Designing a nanobody against an Arc family DNA-binding protein

The target is an Arc family DNA-binding protein from Stenotrophomonas, possibly a single domain of it: MTADAPHFKIRLPRTLKAKLDQASRLSGLSITAEIVYRLEDSFASIETKMLEHRFDELDTVNREIDDLQAFIDKGDADKQAIENARTQLQSLQRWHELLIDQVSHLTMEVSKQQEQSPPKRASRK

The starting nanobody, numbered sequentially along its chain, is: QVQLQESGGGLVQAGGSLRLSCAASGSISGFILATWYRQAPGKQREWVATMDFRGKTYYASSVEGRFTLSRDNAKNTVYLQMNSLKPEDTAVYYCNLWDGLLQYWGQGTQVTVSS

This is the structural model for those sequences.
């Protein structure tokens, strides 16, 4: 498999290498995977970049929802703090629904960008 | 050039389960997004689920909680586990891999859910 993958060497500025090292630690991906991802992302269409941004927003919102739910479920904060958290949770859940709608729209737009779609199945006459 | 082949479709009763497979002819560890779409007769193709390069998964509201994406890098395969199937899940399911520049599509696999 990898015998067909091209190799090349480049020298990176020290600060850029440090950024890649940090990104690798935070993501848990190899340095190579981080580089490949960022290079491929730089070629992405505007629609594809918007889609990737929406996925990052979804990940953030999902984490915030989980944190608020855990805070509410623990239940040892005062009553006003719990009520504030419930209101914030409701707002995040509405935002999550909007993000899902945007992702649905953007994925359809991305799917139309290249004529590599599978052939339509022919029906008999 | 990567080739994709979907499999695992078929006829199943409502409430049943199927696992779709998308087998790639090359490594899938370098793809940015792996996406399942579906298209019912007479309808537009719709997004079902996406896995990003980190392995995070995202689902359309209509399938959230019922469908699960996974991958096996050793087998170069992406899976869609479909549980609690409903008649409205009836469609041709297409696998798409995006590498940052090009999209690669499979031929599709038919899923039919009878009531």
């Amino acid at each position: 498999m990898t015998a067909d993958a091209p190799h090349f060497k480049i020298r990176l500025p020290r600060t850029l290498k440090a950024k890649l090292d940090q990104a690798s630690r935070l993501s848990g991906l190899s340095i190579t995977a981080e580089i490949v991802y960022r290079l491929e992302d730089s070629f992405a269409s505007i629609e594809t970049k918007m889609l990737e941004h929406r996925f990052d927003e979804l990940d953030t919102v999902n984490r915030e929802i989980d944190d608020l739910q855990a805070f509410i479920d623990k239940g040892d904060a005062d009553k006003q703090a719990i009520e504030n958290a419930r209101t914030q949770l409701q707002s995040l859940q509405r935002w999550h629904e909007l993000l899902i709608d945007q992702v649905s729209h953007l994925t359809m737009e991305v799917s139309k960008q290249q004529e590599q779609s599978p052939p339509k199945r022919a029906s008999r006459k | 050039q990567v080739q994709l082949q979907e499999s695992g479709g078929g006829l199943v009763q409502a409430g049943g389960s199927l696992r779709l497979s998308c087998a790639a002819s090359g490594s899938i560890s370098g793809f940015i997004l792996a996406t399942w779409y579906r298209q019912a007769p007479g309808k537009q193709r719709e997004w079902v689920a996406t896995m990003d390069f980190r392995g995070k998964t995202y689902y359309a509201s209509s399938v959230e909680g019922r469908f699960t994406l996974s991958r096996d890098n050793a087998k170069n395969t992406v899976y869609l586990q479909m549980n609690s199937l409903k008649p409205e899940d009836t469609a041709v399911y297409y696998c798409n891999l995006w590498d940052g520049l090009l999209q690669y599509w499979g031929q599709g696999t038919q899923v039919t859910v009878s009531s």

All structures and changes in binding here are computational predictions, unconfirmed by measurement.

In round 1, the edit G100->F in the binder's CDR3 is likely to be detrimental to binding, relative to the starting design. The glycine only grazes target E40, F43 and A44. With phenylalanine the complex cannot be placed with confidence, so there are no new contacts to read. The ring may simply not fit.

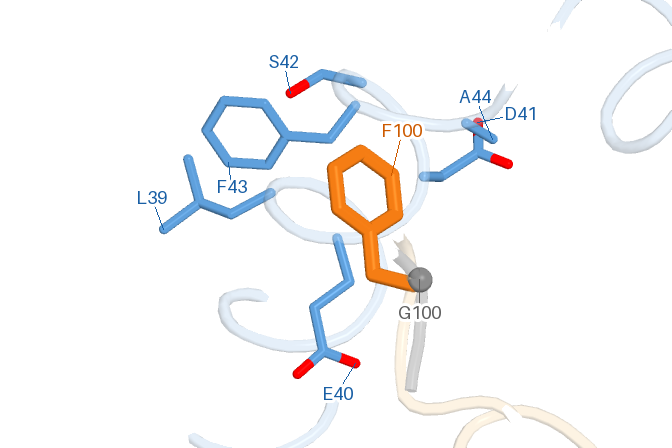
G100->F laid onto the earlier pose near target E40, F43 and A44, with the old side chain gray, the new one orange and target residues blue. In every panel, a dashed line is a polar contact in that particular model; the text follows the consensus of the predictions, so the two can differ.

In round 2, G100->L is predicted to weaken binding. Leucine is more flexible than an aromatic ring, yet again no reliable pose emerges to replace glycine's light contact. The starting design stays.

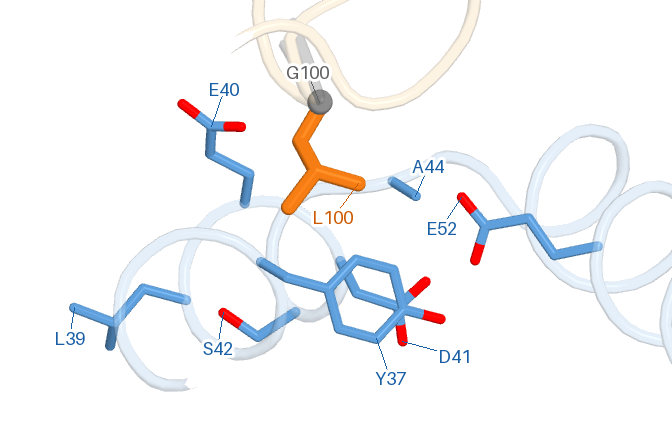
G100->L laid onto the earlier pose near target E40, D41 and A44.

Round 3 tries G100->S, and the variant is expected to bind less strongly than the starting design. Even small, polar serine leaves the pose uncertain, so bulk alone is an unlikely explanation. Glycine can adopt backbone angles that other residues resist, and this loop may depend on that freedom.

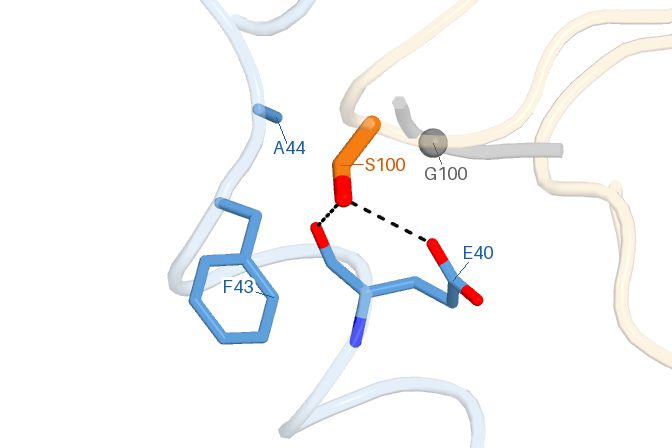
G100->S with target E40, F43 and A44.

In round 4, with D52->T in CDR2, the predicted strength of binding grows greatly. The aspartate has no steady partner, whereas threonine rests against F55 on a target helix. An uncharged side chain with a methyl group plausibly suits that ring, and its acidic surroundings, better than a carboxylate does.

The pose also shifts. Binder R54 trades its salt bridge with target D56 for one with E34, while binder I32 reaches target D41 and binder F53 reaches target A33. Binder L33 leaves target F55, and binder W98 leaves target E52. This variant becomes the best design so far.

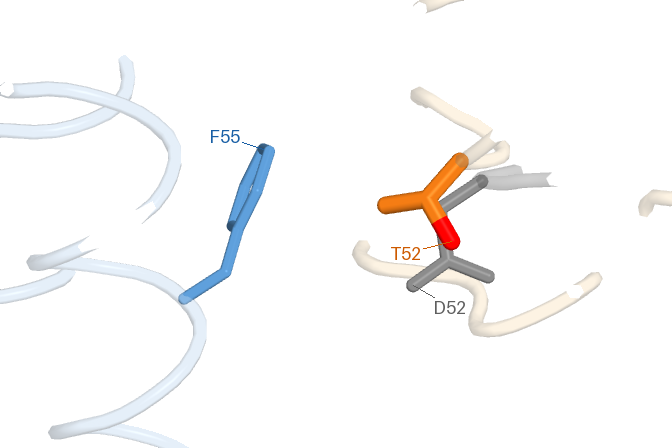
D52->T with target F55.

In round 5, with G100->T, modelled recognition of the target is far poorer. In the shifted pose, glycine forms a backbone-to-backbone hydrogen bond with target A44. Threonine instead hydrogen-bonds to target E40 and presses against F43 and A44, while binder W98 loses its hydrogen bond to target T48. The new contacts apparently cannot repay what is disturbed, and the edit is dropped.

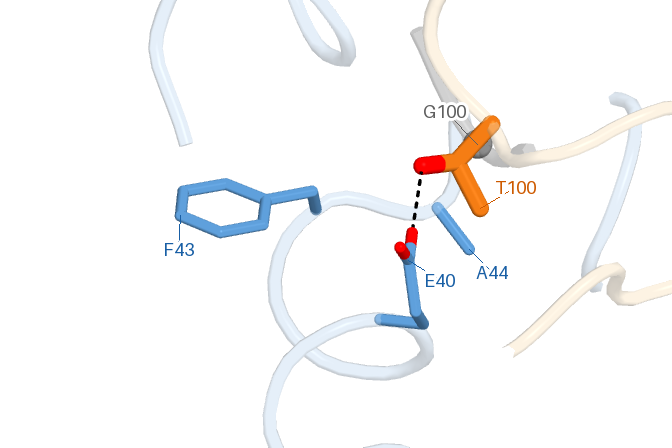
G100->T with target E40, F43 and A44.

In round 6, I28->G in CDR1 is likely to be roughly neutral for binding, relative to the best design so far. The isoleucine only brushes target T2, and glycine has no steady contact, so there is probably little to lose. Binder W98 gives up its bond to target T48 but gains contact with A44. The edit is not kept.

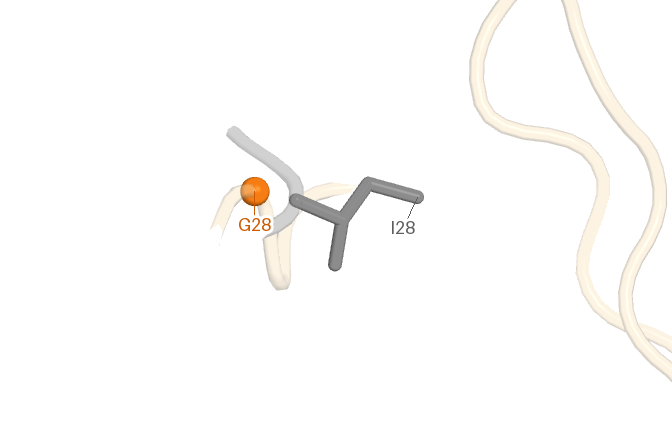
I28->G, with no target residue close enough to draw.

In round 7, I32->Y and G100->T together are predicted to weaken binding greatly. In CDR1, isoleucine lies against target Y37, E40 and D41, whereas tyrosine leaves Y37 and hydrogen-bonds to D41 and E52. T100 makes a backbone bond with target S45 in place of glycine's with A44. The pose moves, and the binder's own Y37 loses target M108 and S111. Since G100->T alone already gives a large predicted loss, the tyrosine's share is unclear. Neither edit is kept.

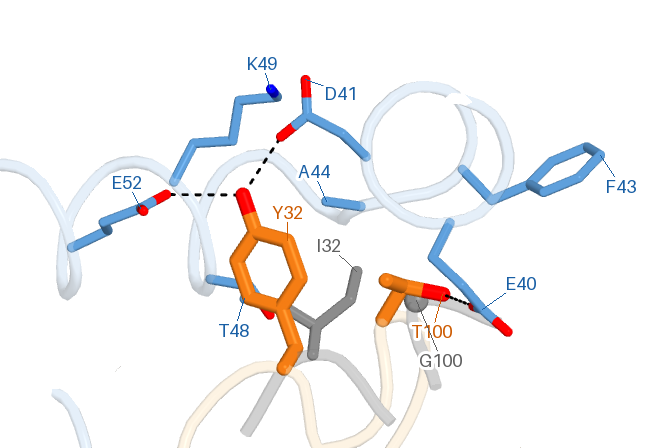
I32->Y and G100->T with target E40, D41, A44 and E52.

Round 8 tries A34->I in CDR1, and the variant is expected to bind more strongly than the best design so far. Neither residue steadily touches the target, so the contacts do not explain the gain. Isoleucine might support the loop from within the nanobody. It is carried forward alongside T52.

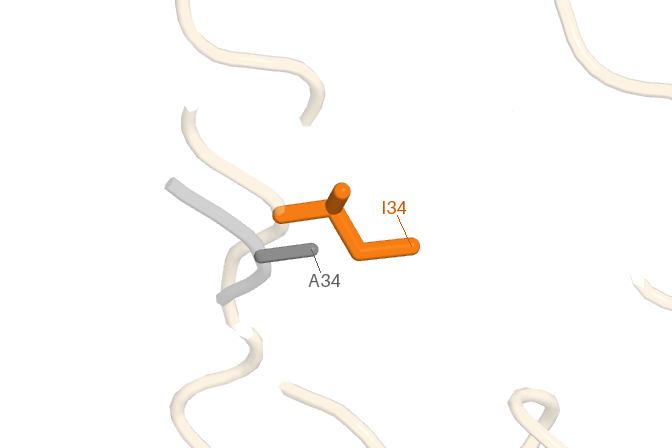
A34->I, with no target residue close enough to draw.

In round 9, with G30->K and I32->V in CDR1, the predicted strength of binding shrinks. Where glycine skims target V36 and E40, lysine leans on V36 and forms a salt bridge with E40. Valine keeps isoleucine's contacts with target Y37 and E40 and adds D41. These favorable-looking contacts do not account for the loss, and neither edit can be blamed alone. Both are dropped.

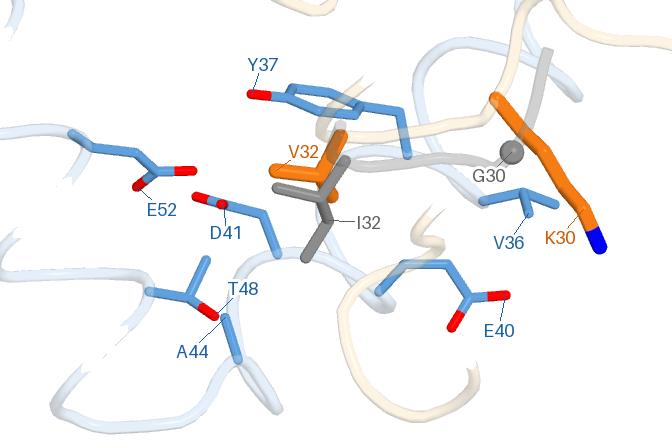
G30->K and I32->V with target V36, Y37, E40 and D41.

In round 10, with I32->Y and L101->I, modelled recognition is poorer. Tyrosine gives up isoleucine's packing with target Y37 and retains only a faint touch on E40. In CDR3, residue 101 goes from grazing target Q114 to lying against F43. Losing the hydrophobic contact with target Y37 may be the cost, though the edits are not separated. Neither is kept.

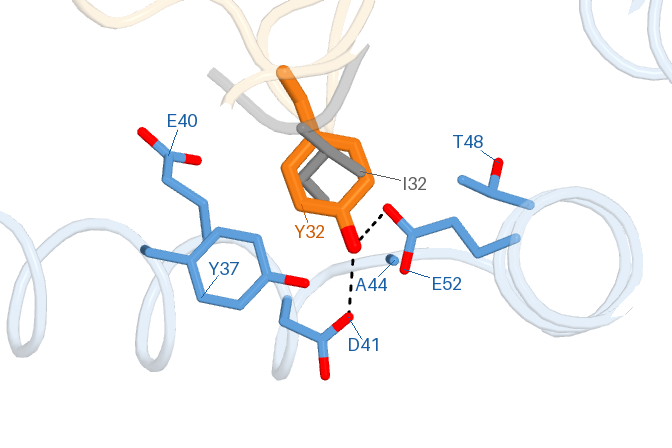
I32->Y with target Y37, E40 and D41.

Round 11 tries G100->T on the design that now carries I34, and it is likely to be detrimental to binding. Threonine turns glycine's glancing contacts into a hydrogen bond with target E40 and packing against E40 and A44. As before, this does not pay, consistent with a loop that needs glycine's backbone freedom. G100 stays.

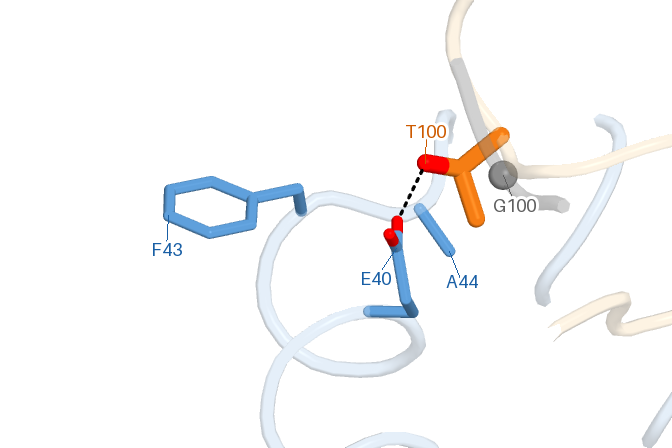
G100->T with target E40, F43 and A44.

In round 12, W98->F and Q103->G in CDR3 are predicted to strengthen binding. Phenylalanine cannot make tryptophan's hydrogen bond to target T48, but sits against that residue and keeps the contacts with V110 and Q114. Glycine surrenders glutamine's hydrogen bonds around target V110 and Q113 and its contact with S111, and only brushes Q114. The pose shifts, and binder N96 gains a hydrogen bond to target Q114. Smaller side chains may let the loop settle better against this helix, though the credit cannot be divided. Both edits are carried forward.

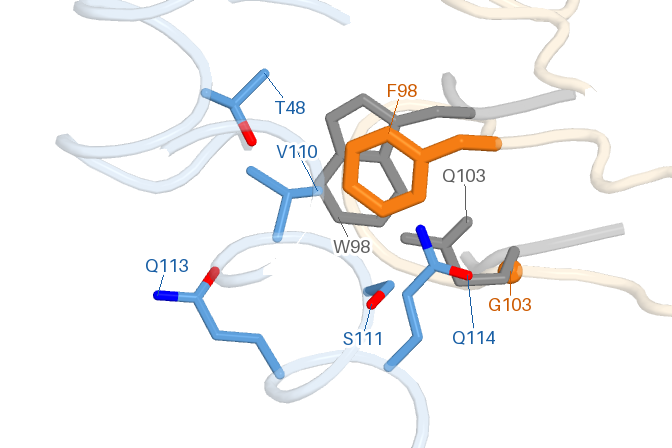
W98->F and Q103->G with target T48, V110, S111, Q113 and Q114.

Round 13 tries G100->K, and the variant is expected to bind less strongly than the best design so far. Unlike the lightly touching glycine, lysine forms salt bridges with target D41 and E52. However, binder I32 and F53 both lose target Y37, and F53 also loses target A33. Even a complementary charge here seems to cost more than it brings, and the edit is dropped.

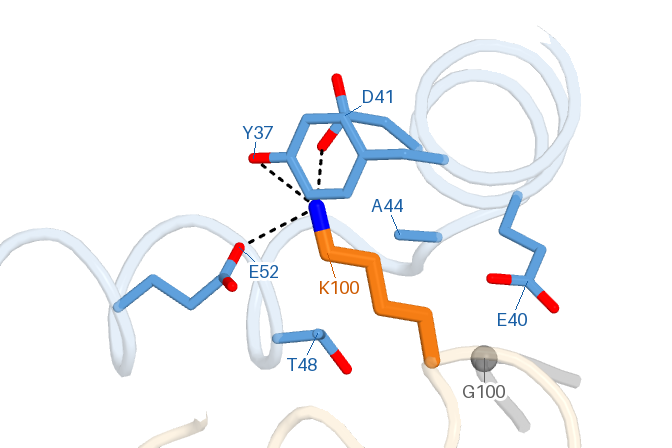
G100->K with target Y37, D41, A44 and E52.

In round 14, with I32->K and K56->V, the predicted strength of binding shrinks. K32 exchanges isoleucine's contacts with target Y37 and E40 for salt bridges to D41 and E52. In CDR2, valine escapes lysine's repulsion from target R63 but forfeits the salt bridge to D59 and finds no steady partner. Either sacrifice could be responsible, and both edits are discarded.

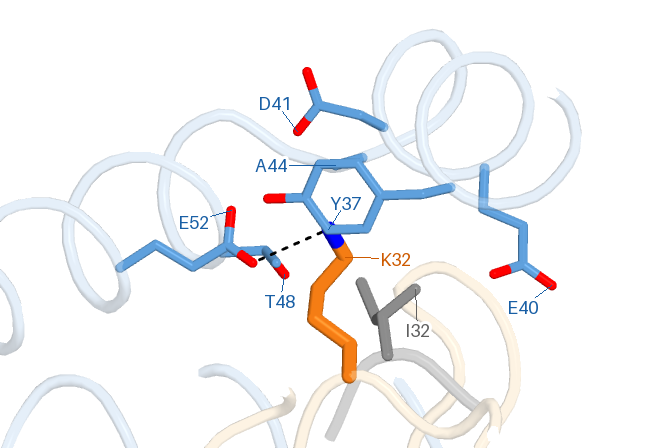
I32->K with target Y37, E40, D41 and E52.

In round 15, with Y104->P in CDR3, modelled recognition is far poorer. Tyrosine lies along target K120, while proline has no steady contact. Binder I32, L33 and F53 gain contacts, so a loss this large may come from the backbone: proline restricts its angles and lacks an amide hydrogen, which could distort the base of the loop. Y104 stays.

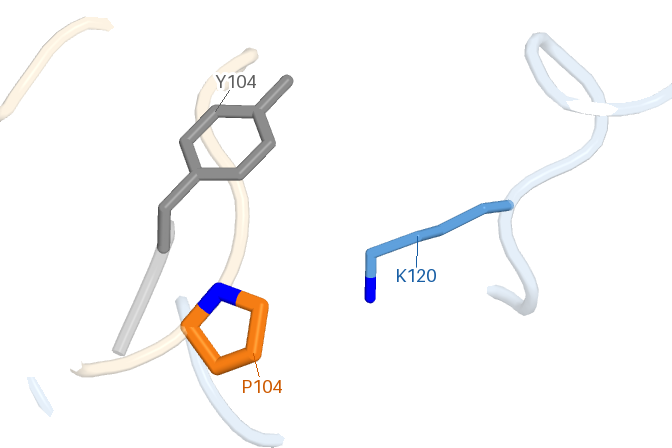
Y104->P with target K120.

In round 16, D99->N and L101->T in CDR3 are likely to be beneficial for binding, relative to the best design so far. The aspartate places a negative charge near target E40, and asparagine removes that repulsion while keeping a similar shape. Leucine only skims target F43 and S117, whereas threonine hydrogen-bonds to E40. Binder W105 gains target P119, although binder F53 loses target A33 and binder F98 loses target T48. Both edits suit an acidic neighbor, but neither is tested alone. The pair is kept.

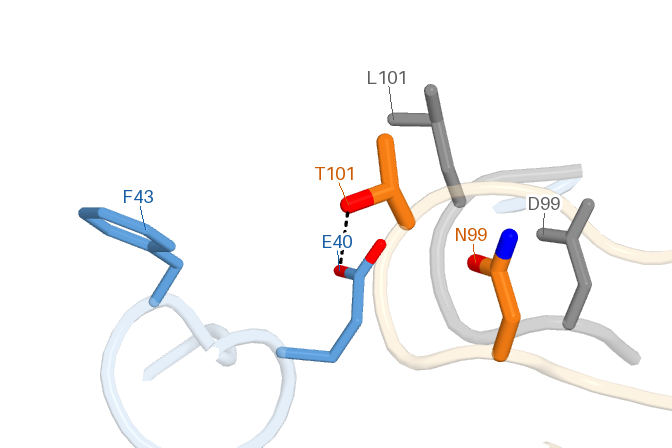
D99->N and L101->T with target E40 and F43.

In round 17, N96->L in CDR3 is predicted to weaken binding. Asparagine hydrogen-bonds to target Q114, while leucine cannot and rests on target S111 instead. The backbone of binder G103 picks up a bond to Q114, apparently without compensating. A polar side chain seems the better partner here, and N96 stays.

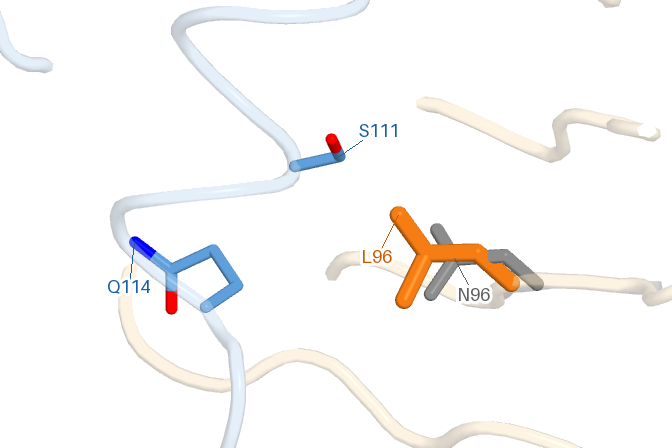
N96->L with target S111 and Q114.

The best design overall is the one from round 16, carrying A34->I, D52->T, W98->F, D99->N, L101->T and Q103->G. Its interface is modelled with confidence, and it is predicted to bind far more strongly than the start.

Its sequence is: QVQLQESGGGLVQAGGSLRLSCAASGSISGFILITWYRQAPGKQREWVATMTFRGKTYYASSVEGRFTLSRDNAKNTVYLQMNSLKPEDTAVYYCNLFNGTLGYWGQGTQVTVSS

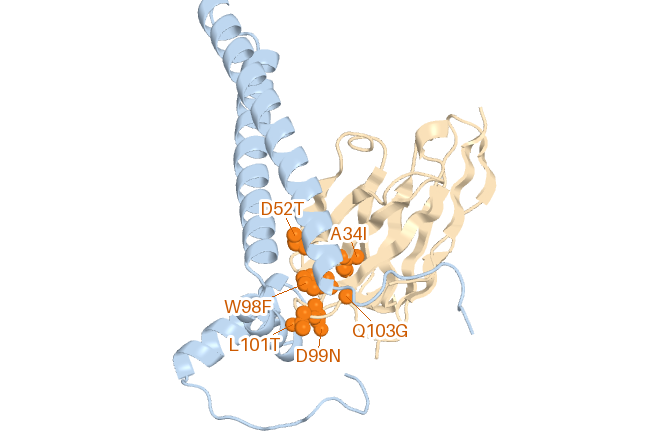
The final complex, with the target pale blue, the binder pale orange and side chains that differ from the start as orange spheres.

The predictions favor a binder that covers the target's helices with aromatic and small uncharged side chains. Binder framework residues Y37, R45, W47 and W105, which no round varies, join F98 along the target stretch from I100 to P119, and polar N96 bonds to target Q114. Binder T50, T52 and Y58 gather around target F55, while hydrophobic I32 and F53 meet target Y37. Among the target's acidic residues, E34 and D59 pair with binder R54 and K56, and E40 is favored with neutral, polar neighbors at binder positions 99 and 101.

The predictions also favor glycine at binder position 100, isoleucine at 34 and, as a pair, phenylalanine at 98 with glycine at 103. They argue against aspartate at 52, leucine at 96 and proline at 104, and probably against aspartate at 99. Replacing I32 never helps, though it is only tried alongside other edits. Finally, they discourage adding salt bridges or hydrogen bonds at the expense of existing packing or loop freedom.